# Fitting a minibinder to the helices of FliT

The surface this binder covers runs along the helices of FliT, a flagellar protein from Porticoccaceae. It mixes aromatic and aliphatic side chains with polar groups and several arginines. The binder has 94 residues and meets the target mainly through its second helix.

Target sequence: MNREQIESRERRLEQVIALSQEMLDSADRGQWDEFVSLEQRRRPDMLACFDLPVSATEAPRVRAHIEQLMALNERLTTVLQTAREESARQFRNLQKGRSAVHAYASAG

Starting binder: MDEELEKKIKKYEKKEEKIEKEIKKVKKELEKLEKEEKKAEKEGKEDKKKRIEKLIRMLELNQEKLKALLGSLKIQREMVKLALEQNKKKEFKK

The two are predicted to dock like this:
């Protein structure tokens, strides 16, 4: 494995970490359009990071980045689970209001 | 420990399956709402069309949050798999 491939993976891992931090910030501000855009950017970089096996030479440095990213992603997962549940509740409430109006109008 | 990492992988896989099913449900509801929107447009029911458009936008955002959650879980699973592979390489050297 050459030095260019090692440096490219590290650069992409750093980008994925930075995007993950930006995603946390955007979710905290309720900026979900920005969040989605960031996730779409993050996904290809994530795939590129792991299209080649991690060598023994890279392993210690890659492990540090992995641990950092795992911590960030655990926070993202929690935020997303809360946001998902809230969004589903809001949708059900609007859909229930639509159904209630329909039912009353039909009965009347 | 490797056992703890393997448990995390299994945990993420189960969460991914739940989210994938939820994404499919949202996709079906979106298709239903899009058909209702086209019918309302064809019938000239502008107020109904606007209400359906709002529901579609809310559901599209929910779907994007679900896709982001799925991506986050897949990243976590891949990172744990990599850590497990690195642990196995160290044990092999011993």
């Amino acid at each position: 494995m050459n030095r260019e491939q090692i440096e490219s993976r590290e650069r992409r891992l750093e980008q994925v970490i930075a995007l993950s931090q930006e995603m946390l910030d955007s979710a905290d501000r309720g900026q979900w359009d920005e969040f989605v855009s960031l996730e779409q950017r993050r996904r290809p970089d994530m795939l590129a990071c792991f299209d080649l096996p991690v060598s023994a030479t890279e392993a210690p440095r890659v492990r540090a980045h992995i641990e950092q990213l795992m911590a960030l992603n655990e926070r993202l997962t929690t935020v997303l689970q809360t946001a998902r549940e809230e969004s589903a509740r809001q949708f059900r409430n609007l859909q229930k209001g639509r159904s209630a109006v329909h039912a009353y109008a039909s009965a009347g | 420990m490797d056992e703890e990492l393997e448990k995390k992988i299994k945990k993420y896989e189960k969460k991914e399956e739940k989210i994938e099913k939820e994404i499919k449900k949202v996709k079906k509801e979106l298709e239903k709402l899009e058909k209702e929107e086209k019918k309302a447009e064809k019938e000239g029911k502008e107020d109904k069309k606007k209400r359906i458009e709002k529901l579609i936008r809310m559901l599209e955002l929910n779907q994007e949050k679900l896709k982001a959650l799925l991506g986050s879980l897949k990243i976590q699973r891949e990172m744990v798999k990599l850590a497990l592979e690195q642990n196995k390489k160290k044990e092999f050297k011993k």

Every structure and outcome here is computed, with no experiment behind it. Each variant is compared with the baseline, the best design so far. Edited positions belong to the binder, and the residues they touch belong to the target.

## L33W + L69Q

Binder L33 rests on target F91, and binder L69 lies against T77, L80 and Q81. Is this variant predicted to bind more strongly or more weakly than the baseline?

More weakly. W33 leaves F91 and only grazes Q95. Q69 keeps L80 and hydrogen-bonds to R84, which may not repay the lost nonpolar packing, though either edit could be responsible.

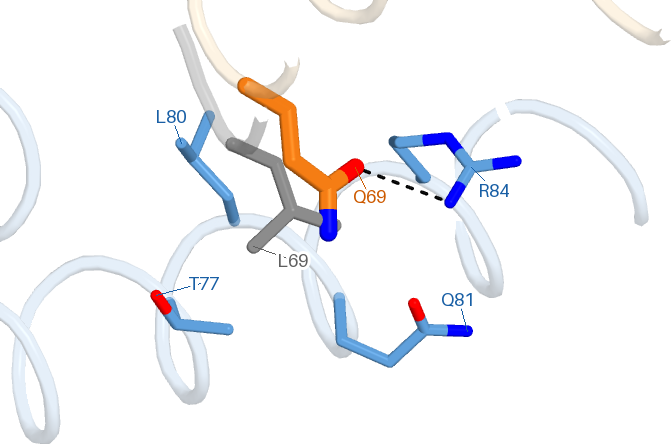
L69Q near target T77, L80, Q81 and R84, with the old side chain gray, the new one orange and the target's residues blue. Each close-up shows one of several predicted models, with close polar atoms joined by dashes; the text goes by what most predictions agree on, which may be fewer bonds.

## L33R + Q86Y

L33 sits on F91, while Q86 skims V54, S55, A59 and R63. Were the binder to carry both edits, how would it fare?

Likely on par with the baseline, which stays. R33 loses F91, and Y86 settles against V54 and R63. A loss and a gain may cancel, or neither may matter much.

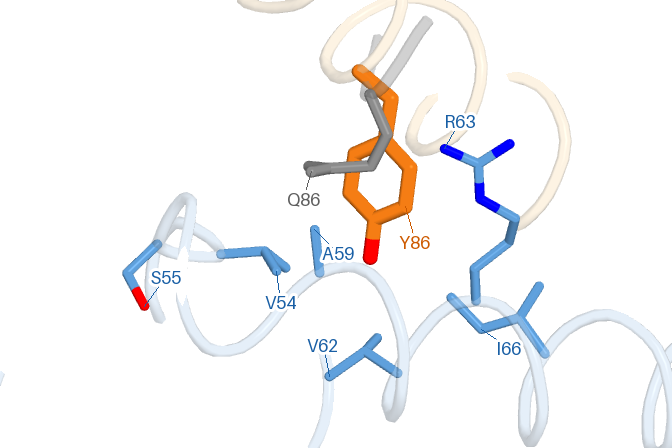
Q86Y beside target V54, S55, A59 and R63.

## K93Y

K93, in the binder's tail, brushes A56. Does tyrosine here reduce predicted affinity?

No, it leaves it about as is. Y93 finds no lasting partner, so the ring probably adds little. The edit is not kept.

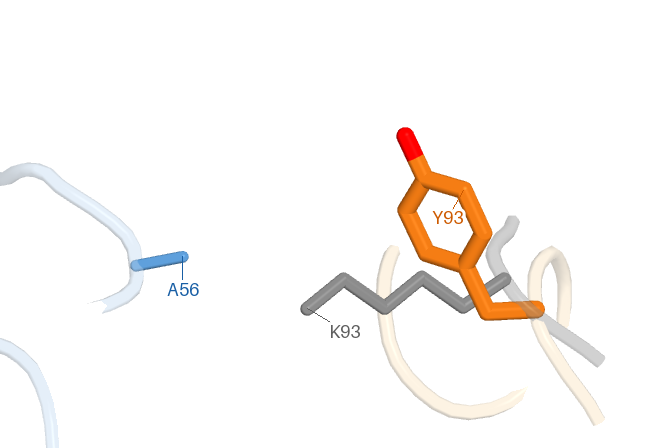
K93Y near target A56.

## E22D + R51N + M58A

E22 forms a salt bridge with R84, R51 has no regular partner, and M58 leans on Q90 and L94. Would you expect these edits to help the binder engage?

Yes, they should help, and all three enter the baseline. D22 loses the bridge, N51 stays clear of the target, and A58 meets F91. Binder L55 also gains Q95. A smaller residue at 58 may let the helices settle together, but no edit can be credited alone.

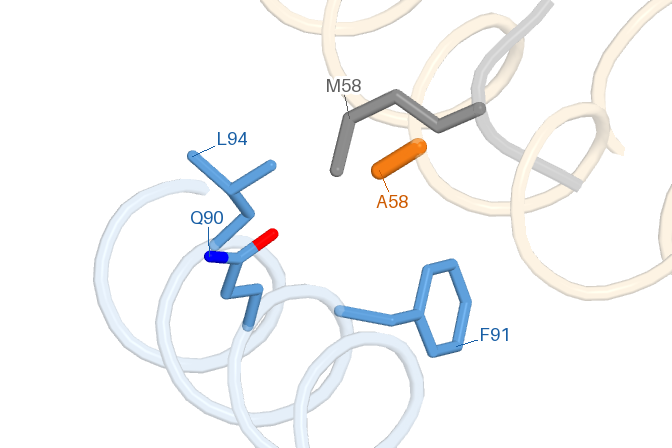
M58A with target Q90, F91 and L94.

## K48D + S72Y + I75F

K48 makes no stable contact, S72 hydrogen-bonds to N73 and T77, and I75 lies against R42 and M46. Do these edits favour predicted binding or disfavour it?

They strongly disfavour it, and no reliable bound arrangement emerges. S72Y is a plausible culprit, since a bulky ring could hardly reproduce serine's close hydrogen bonds, but its effect is not isolated.

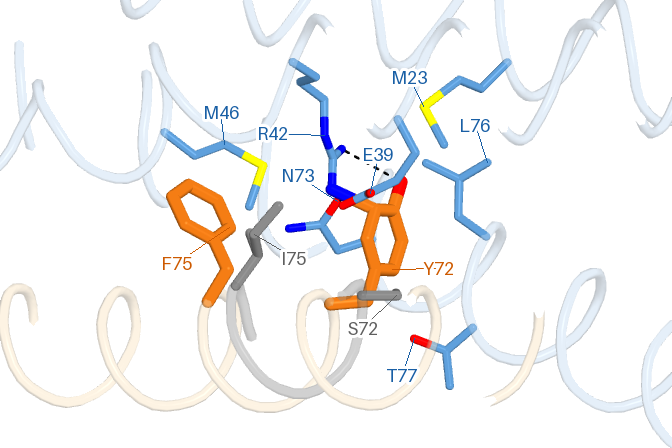
S72Y and I75F among target R42, M46, N73 and T77.

## E36F + L69Y

E36 pairs with the charge of R98, and binder L69 contacts L80 and Q81. Do these edits damage modelled binding?

They do, severely. F36 has no steady partner, while Y69 reaches T77, L80, Q81 and R84. The binder shifts, taking its L33 off F91 and its L55 off Q95 and R98. The ring at 69 may pry it out of place, and the lost salt bridge could contribute.

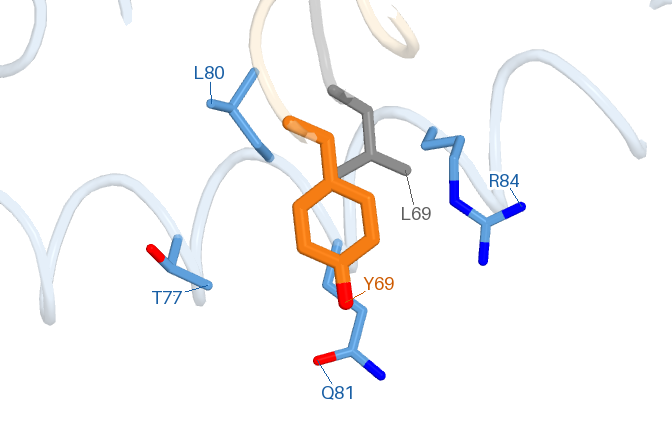
L69Y against target T77, L80, Q81 and R84.

## K65W + I75W

K65 lies along W32, A83 and R84 and hydrogen-bonds to S87, while I75 touches R42 and M46. Is the double tryptophan variant a stronger or weaker binder in the prediction?

Neither, so the baseline stands. W65 trades the hydrogen bond for packing on F35 and L80, and W75 reaches target V16, M46 and L69. Both sites appear to have room for bulk, without a net reward.

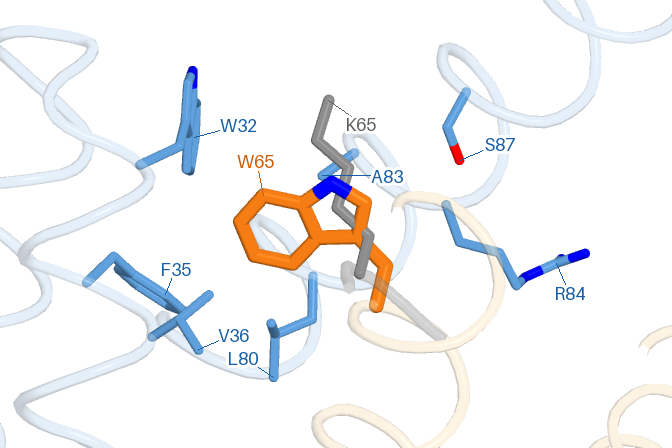
K65W among target W32, F35, L80, A83, R84 and S87.

## L55T + G71A + L73P

L55 nestles among F91, L94, Q95 and R98, G71 grazes E39 and R43, and L73 touches T77. How would a binder with these edits fare?

Likely far worse, with no trustworthy placement on the target. Proline lacks the backbone hydrogen a helix needs and may distort the second helix. Threonine could also leave the patch around F91 poorly covered.

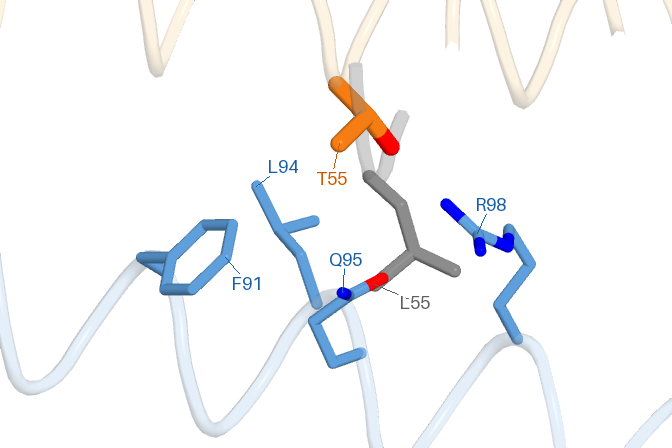
L55T with target F91, L94, Q95 and R98.

## M79A

M79 reaches target M46, L69, M70 and N73. Does alanine here reduce computed affinity?

Yes, it does. A79 keeps only M70, the binder moves, and binder Q76 loses its hydrogen bonds to N73 and the M70 backbone. The long methionine probably fills a nonpolar hollow and steadies the polar contacts nearby.

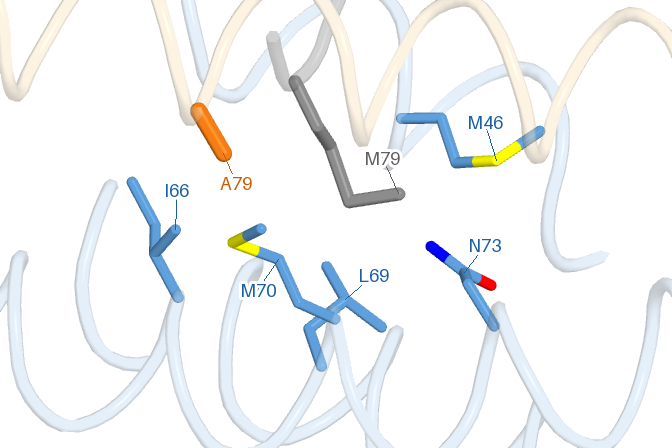
M79A facing target M46, L69, M70 and N73.

## E78A

E78 has no persistent contact with the target. Would you expect alanine to help engagement?

No, it is predicted to hinder it. A78 has no partner either, so the contacts leave this result unexplained.

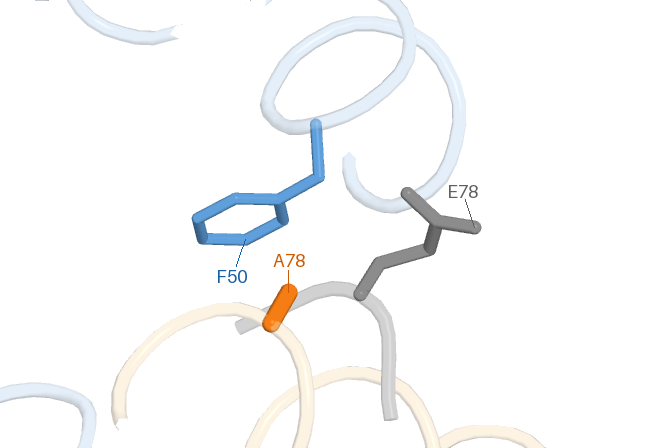
E78A near target F50.

## K48Q

K48 likewise lacks a steady partner. Does glutamine favour modelled binding or disfavour it?

Neither, it seems, and lysine stays. Q48 also makes no lasting contact, consistent with a position outside the interface.

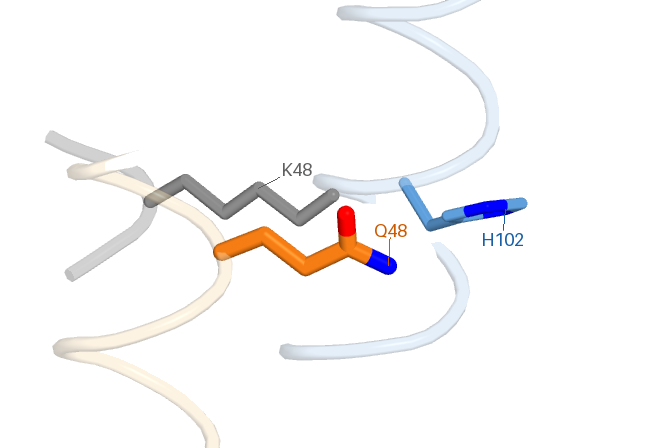
K48Q with target H102.

## A58G + L82F

A58 touches F91, and L82 rests on F50. Does this pair damage predicted binding?

It doesn't; binding looks stable, and the baseline is unchanged. G58 loses F91, while F82 spreads across F50, V54, V62 and I66. Glycine, which tends to loosen helices, may offset a gain from the ring.

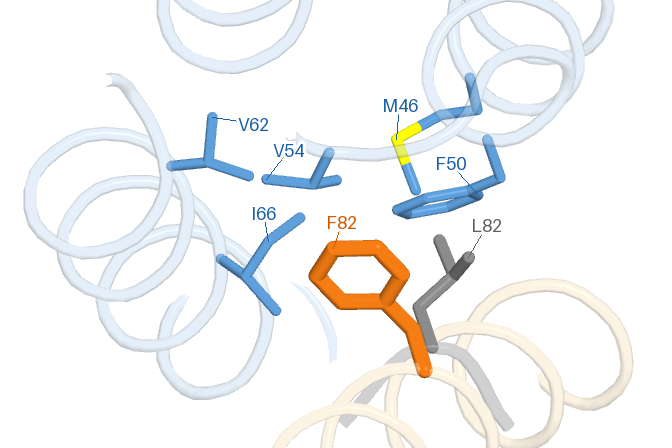
L82F among target F50, V54, V62 and I66.

## A83V

Binder A83 only just reaches M70. Is the valine variant predicted to be stronger or weaker?

Stronger, and it becomes the baseline. V83 meets R63, and binder M79 gains contact with F50. The branched side chain may fill space that alanine leaves open.

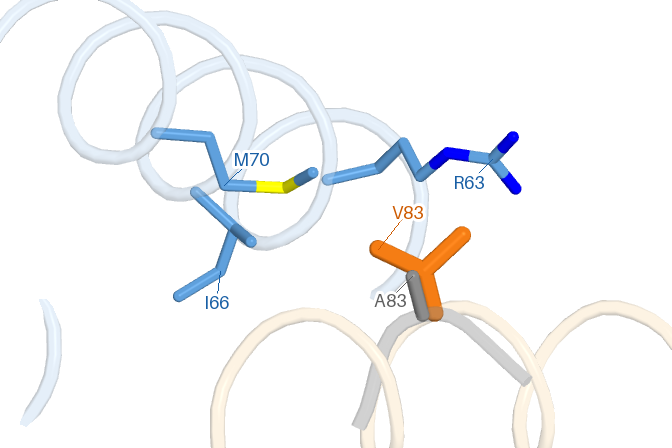
A83V beside target R63, I66 and M70.

## E36D + E78R

In the current baseline, E36 has no stable partner and E78 leans on F50. With both edits, how would the binder fare?

Likely about the same, so neither is kept. D36 remains unpaired, while R78 lies on F50 and hydrogen-bonds to its backbone. Either long, charged side chain seems acceptable at 78.

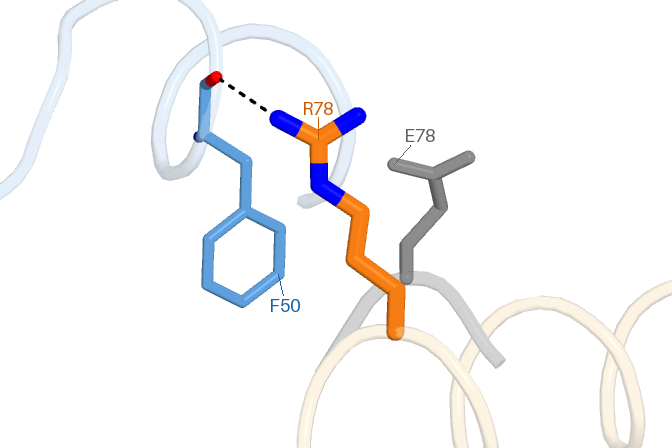
E78R next to target F50.

## L82F

L82 now touches F50 and I66. Does phenylalanine, on its own, reduce predicted affinity?

No, it raises it, and the edit is carried forward. F82 keeps both partners and adds V54, V62 and R63, probably filling this largely nonpolar pocket better. Its earlier neutral showing could reflect the accompanying A58G or the absence of binder V83.

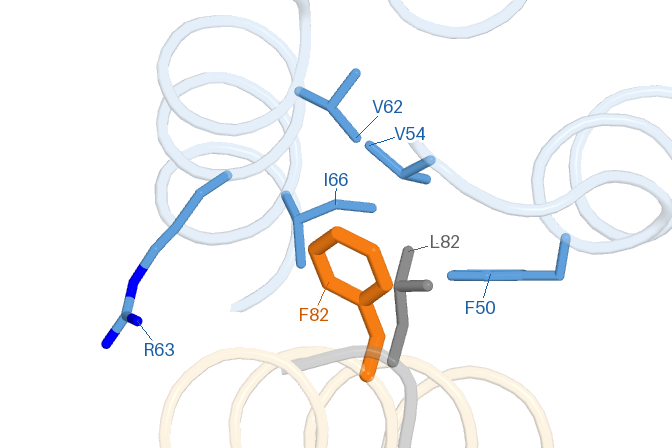
L82F with target F50, V54, V62, R63 and I66.

## N62E + G71K

N62 sits against S87 and A88, and G71 skims E39 and R43. Would you expect these new charges to help engagement?

Yes, they should, and both join the baseline. E62 keeps asparagine's contacts and forms a salt bridge with R84, as binder D22 now does too. K71 lies against the acidic E39. Complementary charge is a likely reason, though the two edits' shares are unknown.

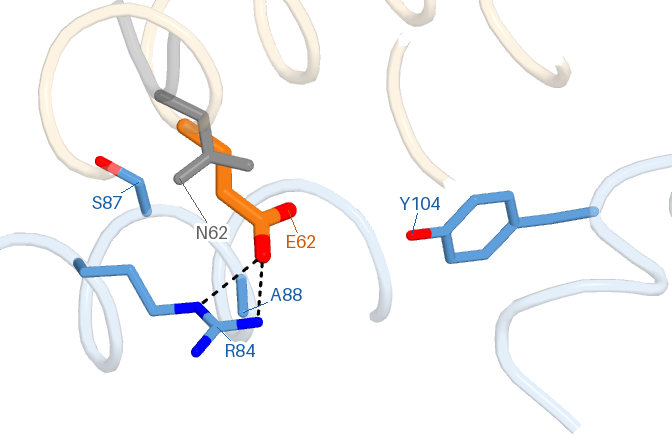
N62E near target R84, S87 and A88.

## L55M + I75M

L55 contacts F91, L94, Q95 and R98, and I75 rests on M46. Do methionines favour computed binding or disfavour it?

Neither, apparently, and the baseline holds. M55 retains all but R98, and M75 stays on M46. These swaps probably preserve the nonpolar cover.

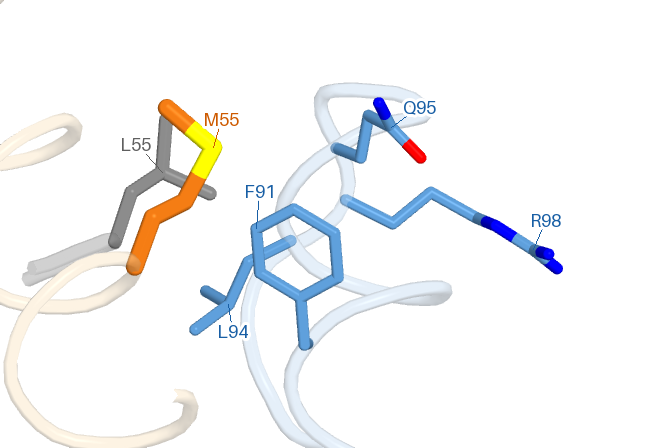
L55M against target F91, L94, Q95 and R98.

## I75M

I75 sits on M46. Does this edit alone damage modelled binding?

It doesn't; the prediction holds steady, and isoleucine stays. M75 meets the same partner, suggesting that this site tolerates different nonpolar shapes.

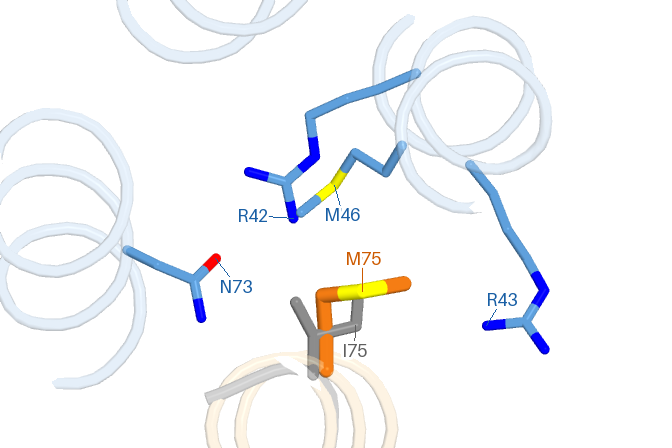
I75M near target R42, R43, M46 and N73.

## What this surface wants

The best design carries E22D + R51N + M58A + N62E + G71K + L82F + A83V. Its interface is modelled with confidence, and its predicted binding is far better than the starting binder's.

Final binder: MDEELEKKIKKYEKKEEKIEKDIKKVKKELEKLEKEEKKAEKEGKEDKKKNIEKLIRALELEQEKLKALLKSLKIQREMVKFVLEQNKKKEFKK

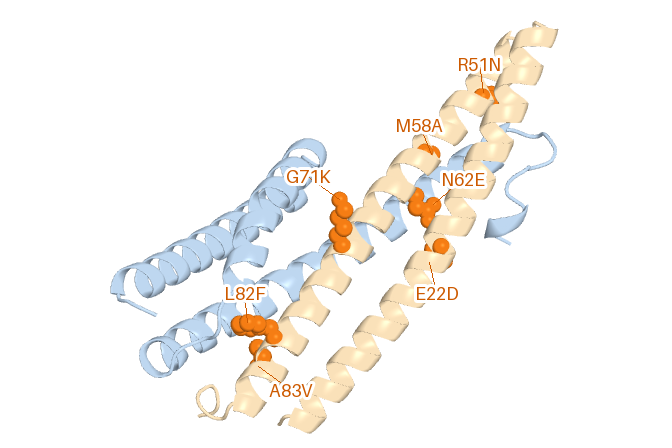
The final complex, with the target pale blue, the binder pale orange and the side chains that differ from the start as orange spheres.

The predictions favor nonpolar anchors along the binder's second helix. Single edits give the clearest evidence: a long methionine at 79 against target M46 and M70, phenylalanine at 82 against F50 and V54, and valine over alanine at 83. At the other end, leucine or methionine at binder 55 and alanine at 58 cover target F91.

Between these anchors, the favored design keeps binder L69 on target L80, with binder S72 and Q76 hydrogen-bonding around target N73. It also matches charges, placing binder D22 and E62 by target R84, and binder K71 by target E39. Binder position 75 accepts varied nonpolar side chains, and 65 appears to tolerate tryptophan.

The predictions argue against alanine at binder 78 or 79. Less certainly, because these came with other edits, they warn against glutamine or tyrosine at 69, a large ring at 72 and proline within the binding helix.